# Editing a minibinder against a Shewanella DUF1488 protein

The target is a DUF1488 domain-containing protein from Shewanella.

Target sequence: MNQSVIFGDSCQWDTDRSSVHFVAQQQGMTIDCYINLAALLALSGLEEAQPQQVIALFEQFRFDIEDRAQELIDQEAVDEQGCLVINSI

Starting binder: DEAARDAAEAEELLAFIRRRVALLRRQGFAAEIEGLGPDEYLVYFREPRGPEPPEVRRVRRYFSRLIDRLEELRRRLAQ

Here is the predicted structure of the unmutated complex.
Amino acid sequence: MNQSVIFGDSCQWDTDRSSVHFVAQQQGMTIDCYINLAALLALSGLEEAQPQQVIALFEQFRFDIEDRAQELIDQEAVDEQGCLVINSI
Amino acid sequence: DEAARDAAEAEELLAFIRRRVALLRRQGFAAEIEGLGPDEYLVYFREPRGPEPPEVRRVRRYFSRLIDRLEELRRRLAQ
Repeated sequence: MNQSVIFGDSCQWDTDRSSVHFVAQQQGMTIDCYINLAALLALSGLEEAQPQQVIALFEQFRFDIEDRAQELIDQEAVDEQGCLVINSI
Repeated sequence: DEAARDAAEAEELLAFIRRRVALLRRQGFAAEIEGLGPDEYLVYFREPRGPEPPEVRRVRRYFSRLIDRLEELRRRLAQ
């Protein structure tokens, strides 16, 4: 039976990964999560967005993004660095 | 032990649900919330009068999953 996954309230843009970073927690262990720009653009229907717009997009779709992150964590789909990367929703 | 872990999980989950309800209200979904359950923090959504917008449906699903898990934990702790 899977332990509940909960999420932090903060997010920030990560230039090196071209992604928004956010944090999940399961059994007291932190999971670094990233959703890439392409996934956010596809979700919102925009062709492009500036970094300041990207955080607003994340907040707008936060519930969808956290649902997807939950699905991937349940599938143990973290990478070799222990990070969760969302490329599509 | 398993009961202690379940109790800690339930407490953390309830606190998280409370934070996401607060966020939901700030994002303008207050009109979609019908009421709270016996624990003050379980969320009941107003039944739509017409086709439910996709974004509202996703939010209802989001909370239903959390509440279902919390109820499961509470059932296990009651045994």

Every structure and binding outcome here is computed, and none has been measured.

## Round 1: L24F and R65M

The starting binder is the first template, the design to beat. Its Leu24, on helix 1, rests against target Phe63, while its Arg65, on helix 2, pairs with target Asp67 and touches Gln70. Together, L24F and R65M are predicted to strongly disfavor binding. No reliable complex emerges, so the template stays. Crowding at position 24 or a lost salt bridge could be responsible.

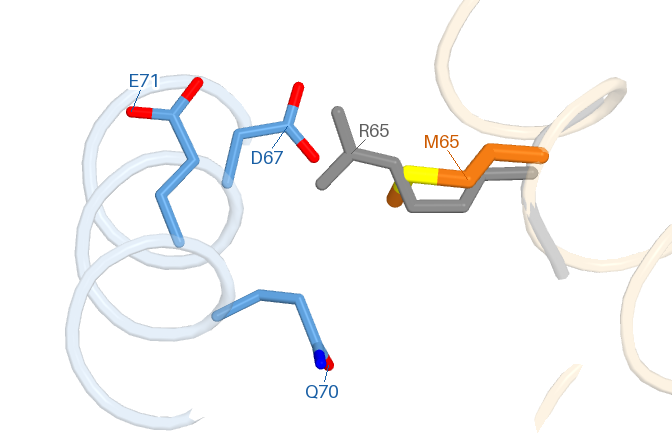
R65M overlaid on the template's pose, with the old side chain gray, the new one orange, and target Asp67, Gln70 and Glu71 blue. The close-ups each come from a single predicted structure, whose polar contacts are dashed; a bond that most other predictions lack is treated as absent in the text.

## Round 2: L13V, R19F, L24R and V59I

Binder Leu13 grazes target Ser4 and Ile6, and binder Arg19 bonds to target Asp9 and the Phe7 backbone. The binder's Leu24 and Val59 meet target Phe63. In this variant, predicted recognition is far poorer than in the template. Its placement is uncertain, but losing a charge pair while putting arginine against an aromatic ring may be costly.

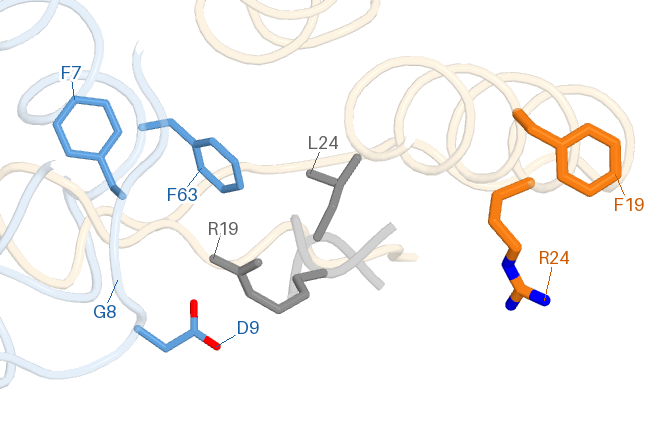
R19F and L24R overlaid on the template's pose, near target Phe7, Asp9 and Phe63.

## Round 3: L24A and E34R

Binder Leu24 leans on target Phe63, while binder Glu34, on strand 1, has no lasting target contact. Predicted binding goes up, and both edits enter the template. Ala24 still meets the same ring, so a small side chain seems sufficient. Arg34 finds no steady partner, and the contacts do not explain the gain.

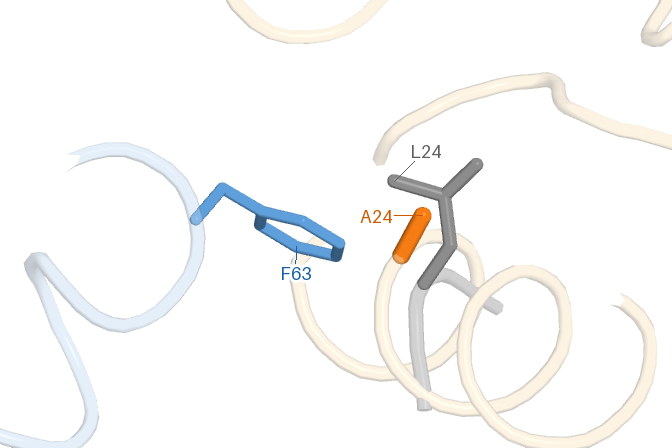
L24A beside target Phe63.

## Round 4: E2M and F16A

Binder Glu2 brushes target Met1, and binder Phe16 lies against target Ile6 and Phe7. With E2M and F16A, the binder is expected to hold the target less firmly. Met2 makes no steady contact, Ala16 only skims target Ile6, and binder Glu9 and Arg19 lose hydrogen bonds to the target backbone. The ring at position 16 probably helps seat this target loop.

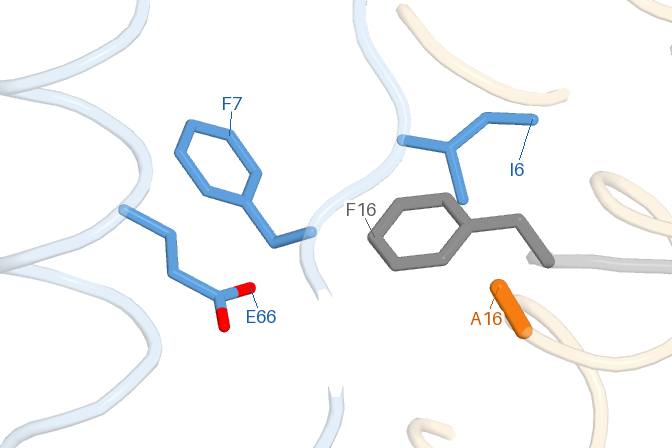
F16A with target Ile6, Phe7 and Glu66.

## Round 5: R20E, L23F, R69D and L73Q

Binder Arg20 bridges target Asp9 and Glu66, bonds to the Gly8 backbone and, like binder Leu23, touches target Phe63. Binder Arg69 bonds to the target's Asn2 backbone, and binder Leu73 grazes target Ser4. These edits are predicted to be highly detrimental relative to the template. No dependable pose results, plausibly because Glu20 would face two acidic side chains, though any edit could contribute.

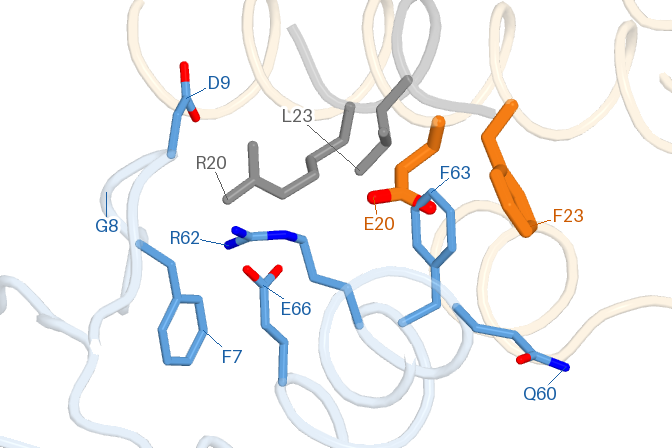
R20E and L23F overlaid on the template's pose, near target Asp9, Phe63 and Glu66.

## Round 6: L23G, Y62F, R65A and R69L

Binder Leu23 and Tyr62 contact target Phe63, and the tyrosine also touches target Asp67 and hydrogen-bonds to Glu66. Binder Arg65 pairs with target Asp67 and Glu71, and binder Arg69 holds the target's Asn2 backbone. After these edits, the modelled binder binds far more loosely. It cannot be placed with confidence, perhaps because helix 2 has lost so many polar groups.

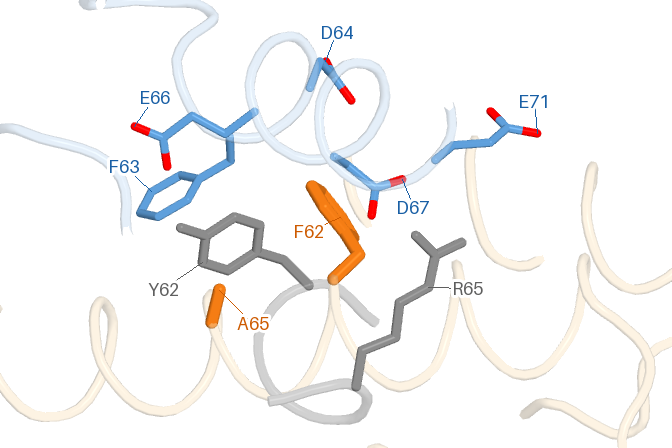
Y62F and R65A with target Phe63, Glu66, Asp67 and Glu71.

## Round 7: L23D and V59I

Binder Leu23 and Val59 both sit against target Phe63. L23D and V59I have a roughly neutral predicted influence on binding, so the template stays. Ile59 keeps the contact, while Asp23 gives it up and lies near the like-charged target Asp9. New contacts, including a hydrogen bond from binder Arg69 to target Ser4, may compensate.

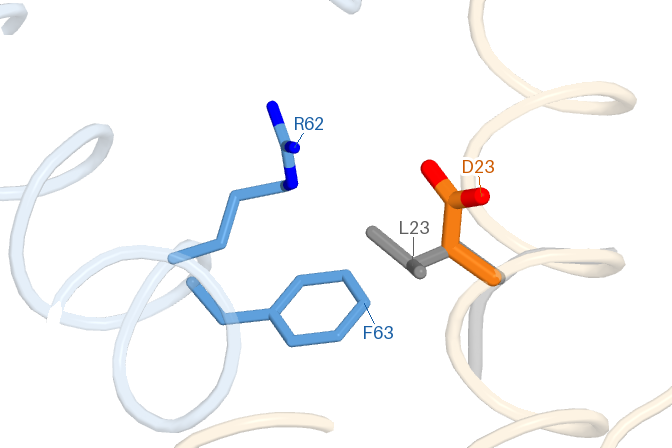
L23D beside target Arg62 and Phe63.

## Round 8: E12L and V59L

Binder Glu12 lightly touches target Ile6 and Gln25, and binder Val59 meets target Phe63. In this variant, computed recognition about equals the template's, and neither edit is kept. Leu12 only grazes target Ile6, while Leu59 preserves the contact with the ring. Position 59 appears to accept several aliphatic side chains.

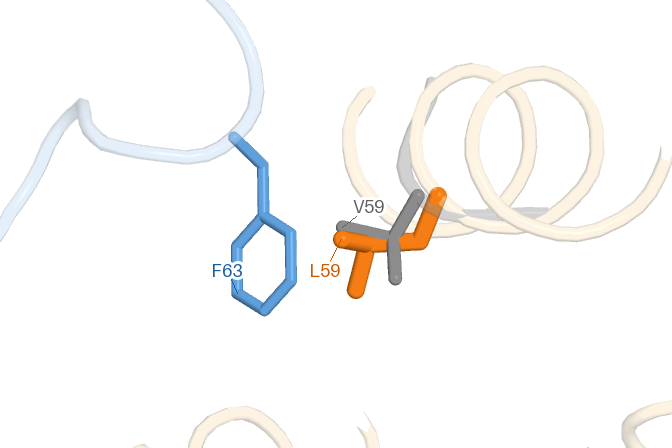
V59L beside target Phe63.

## Round 9: F16N, R20E, L23W and Y62V

Binder Phe16 covers target Ile6 and Phe7. Binder Arg20, Leu23 and Tyr62 surround target Phe63, with the arginine and tyrosine also engaging target Glu66. Predicted binding goes down sharply. There is no trustworthy pose to inspect, but removing two interface rings and reversing a charge probably damages both packing and electrostatics.

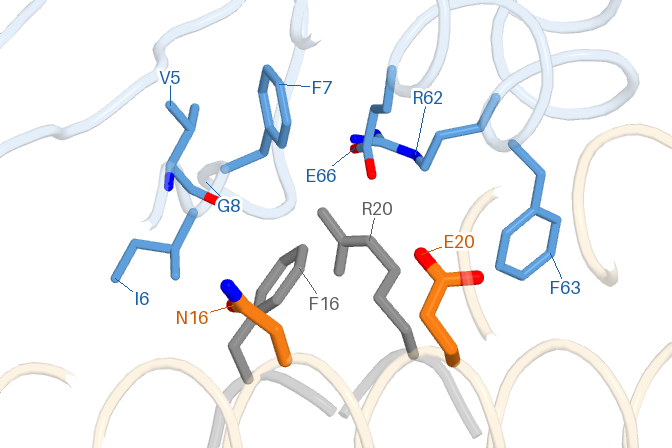
R20E and F16N overlaid on the template's pose, near target Ile6, Phe7, Phe63 and Glu66.

## Round 10: E9D, R20N, Y62F and F63L

Binder Glu9 hydrogen-bonds to target Ser4, binder Arg20 and Tyr62 share target Glu66, and the binder's own Phe63 meets target Phe63. With these edits, the binder is predicted to hold the target much less firmly. Its position is unresolved. Asp9 and Asn20 on the binder may be too short to reach the old partners, and Phe62 lacks the bonding hydroxyl.

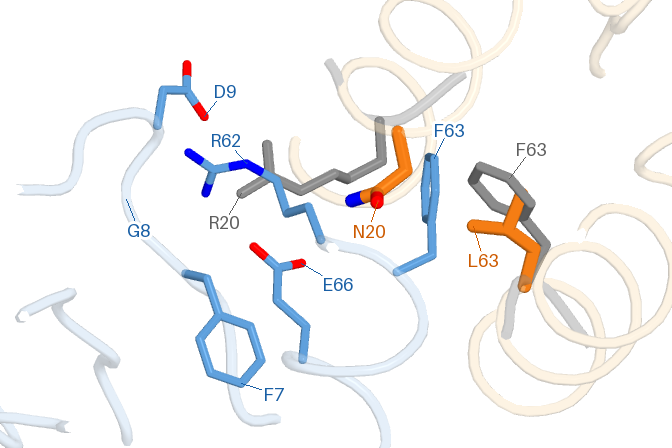
R20N and F63L overlaid on the template's pose, near target Asp9, Phe63 and Glu66.

## Round 11: F16L and R20I

Binder Phe16 rests on target Ile6 and Phe7, while binder Arg20 links target Asp9 and Glu66. F16L with R20I is expected to be very detrimental to binding. No convincing complex forms. Isoleucine cannot make arginine's salt bridges, and leucine may cover the loop less well than a ring.

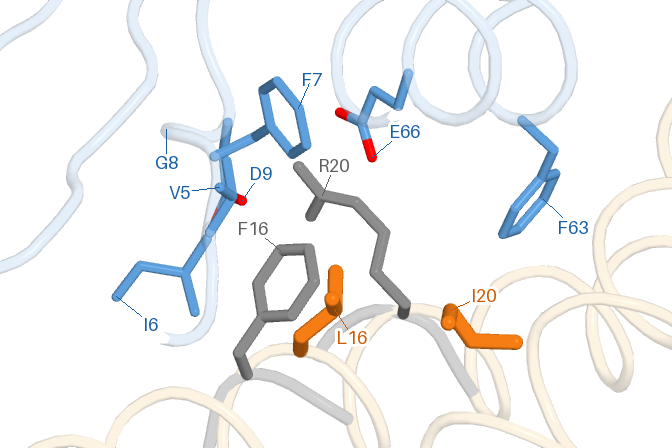
R20I and F16L overlaid on the template's pose, near target Ile6, Phe7, Asp9 and Glu66.

## Round 12: F16R and L23A

Binder Phe16 contacts target Ile6 and Phe7, and binder Leu23 contacts target Phe63. After F16R and L23A, the binder is predicted to bind far more loosely. The pose shifts: Arg16 meets target Asp9 and bonds to the Phe7 backbone, Ala23 has no steady partner, and binder Glu9 releases target Ser4. The new polar contacts apparently cannot replace the lost packing and hydrogen bonds.

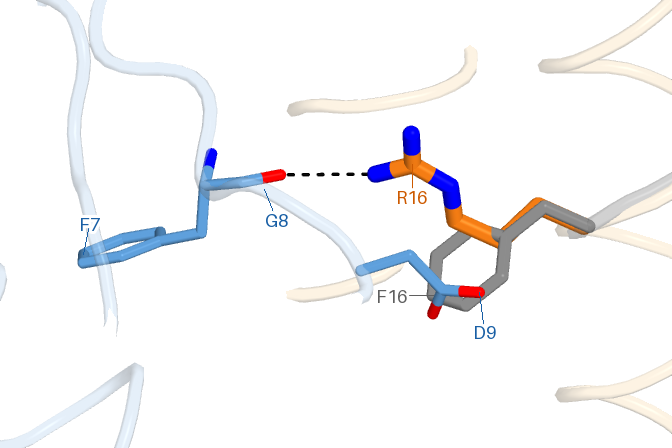
F16R near target Phe7, Gly8 and Asp9, with the old binder overlaid on the new pose.

## Round 13: Q27L and G35R

Binder Gln27, on helix 1, hydrogen-bonds to the target's Glu59 backbone, while binder Gly35, on strand 1, has no stable contact. Q27L and G35R are predicted to favor binding, and both join the template. Leu27 settles against target Gln60 and Phe63, Arg35 finds no steady partner, and binder Arg19 loses its backbone bond. Extra nonpolar cover around the target's ring is a plausible reason, though neither edit is tested alone.

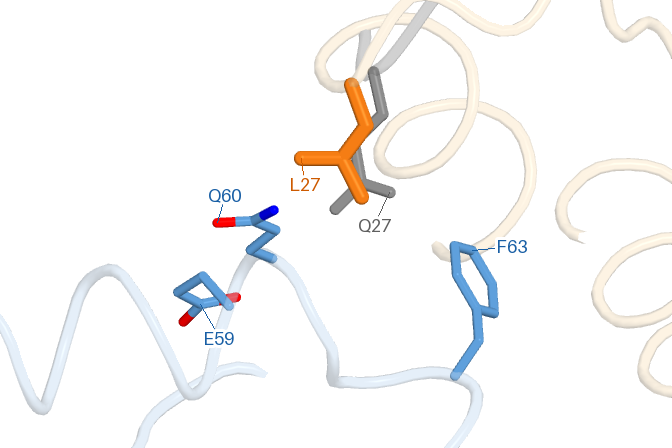
Q27L with target Glu59, Gln60 and Phe63.

## Round 14: R19N and L27A

Binder Arg19 pairs with target Asp9, and the new Leu27 touches target Gln60 and Phe63. In this variant, modelled recognition is much poorer than in the template. No reliable pose is found. Shortening both side chains probably sacrifices a salt bridge and nonpolar contact at once.

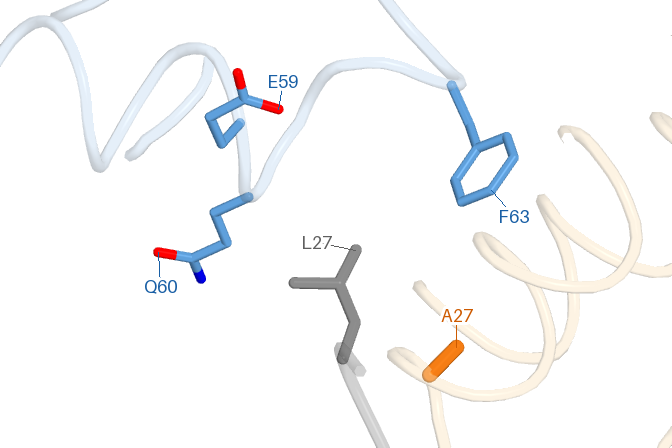
L27A overlaid on the template's pose, near target Glu59, Gln60 and Phe63.

## Round 15: Y62V and R69Y

Binder Tyr62 lies against target Phe63 and Asp67 and bonds to Glu66, while binder Arg69 now only brushes target Ser4. Computed binding drops steeply. The binder's placement is uncertain, but suspicion falls on Y62V, since valine offers neither the ring nor the hydroxyl. R69Y may also contribute.

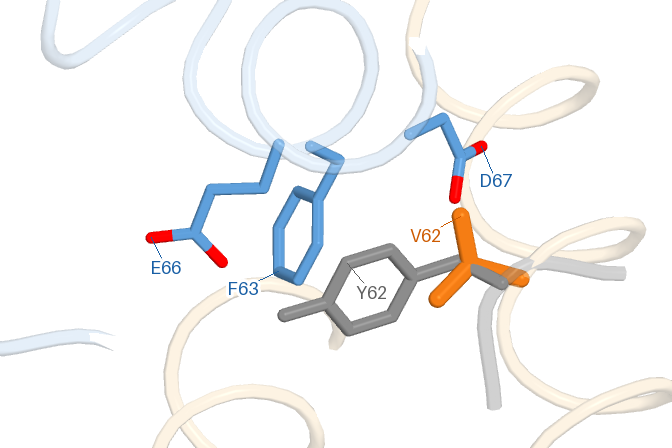
Y62V overlaid on the template's pose, near target Phe63, Glu66 and Asp67.

## Round 16: R19N and L73S

Binder Arg19 forms a salt bridge with target Asp9, and binder Leu73 skims target Ser4. With R19N and L73S, the binder is expected to hold the target less firmly. Asn19 hardly reaches target Asp9, Ser73 has no steady contact, and binder Leu27 leaves target Gln60. A new salt bridge from binder Arg69 to target Asp74 seems not to compensate. The loss is milder than when R19N accompanies L27A, which suggests that Leu27 matters.

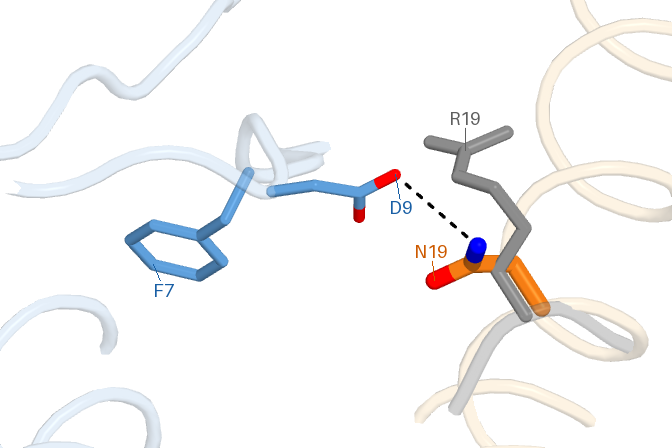
R19N beside target Phe7 and Asp9.

## Round 17: R20H and L23I

Binder Arg20 ties together target Asp9, Glu66 and the Gly8 backbone, while binder Leu23 rests on target Arg62 and Phe63. R20H with L23I is predicted to be strongly detrimental. Ile23 keeps leucine's partners. His20 touches target Phe63 and hydrogen-bonds to Glu66, but the salt bridges and backbone bond vanish, and binder Leu27 and Tyr62 lose some packing. Arginine's reach and charge are probably what is missing.

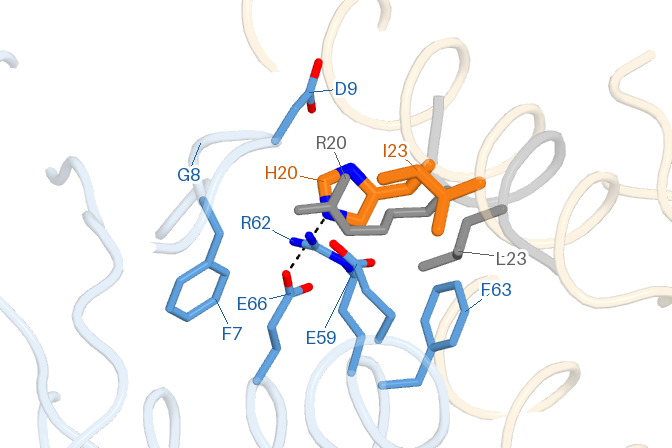
R20H and L23I with target Gly8, Asp9, Arg62, Phe63 and Glu66.

## Round 18: E11R, E12Q, I33L and L66K

Binder Glu12 lies against target Ile6, while binder Glu11, Ile33 and Leu66 make no lasting target contact. After these edits, the binder is predicted to bind tighter, and all four are kept. Gln12 grazes target Ile6, Lys66 brushes target Asp67 and Gln70, and Arg11 and Leu33 have no steady partners. Binder Arg19 regains its bond to the target's Phe7 backbone, and binder Arg58 adds packing against target Asp64. A more positive binder may suit this acidic site, but no single edit can be credited.

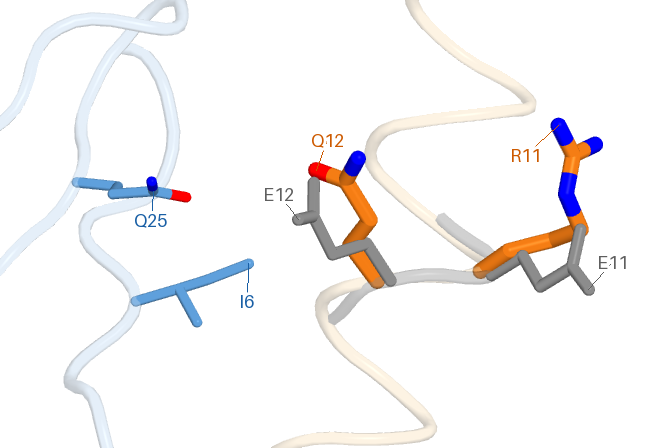
E12Q and E11R with target Ile6 and Gln25.

## The best design

The round 18 design is best overall, with far better predicted binding than the start and a confidently modelled interface. It carries E11R, E12Q, L24A, Q27L, I33L, E34R, G35R and L66K.

Final binder: DEAARDAAEARQLLAFIRRRVALARRLGFAAELRRLGPDEYLVYFREPRGPEPPEVRRVRRYFSRKIDRLEELRRRLAQ

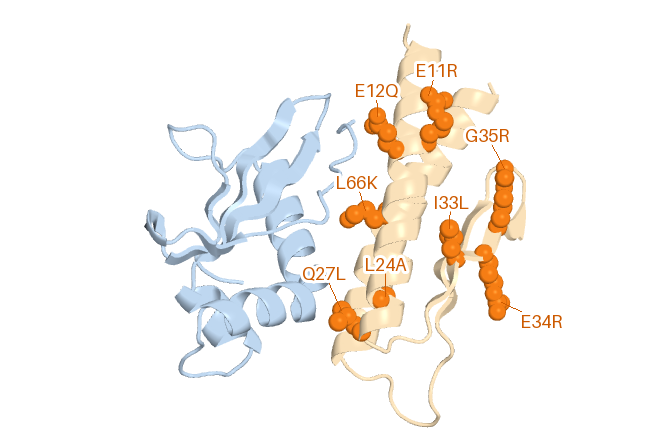
The whole final complex, with the target pale blue, the binder pale orange, and side chains that differ from the start as orange spheres.

## What this target wants from a binder

The predictions favor a nonpolar pocket around target Phe63, built from binder Leu23, Ala24, Leu27, Val59, Tyr62 and Phe63. Alanine suffices at 24, leucine suits 27, and 59 accepts valine, isoleucine or leucine. Position 23 looks less strict, since aspartate is tolerated there alongside V59I.

Around that pocket, they favor long, positive side chains facing the target's acids: binder Arg20 between target Asp9 and Glu66, and binder Arg19, Arg58 and Arg65 opposite target Asp9, Asp64 and Asp67, respectively. Binder Tyr62 adds a hydrogen bond to target Glu66. Along the target's N-terminal loop, the favored designs keep an aromatic Phe16 against target Ile6 and Phe7, and a hydrogen-bonding Glu9 at target Ser4. Every accepted round also makes the binder more positive, though charge is never tested by itself.

The predictions argue against replacing binder Phe16, Arg19, Arg20 or Tyr62. Every variant that changes one fares worse, and far worse for Arg20 or Tyr62, although other edits always come along. Avoid removing those rings, shortening those arginines or putting an acid at position 20.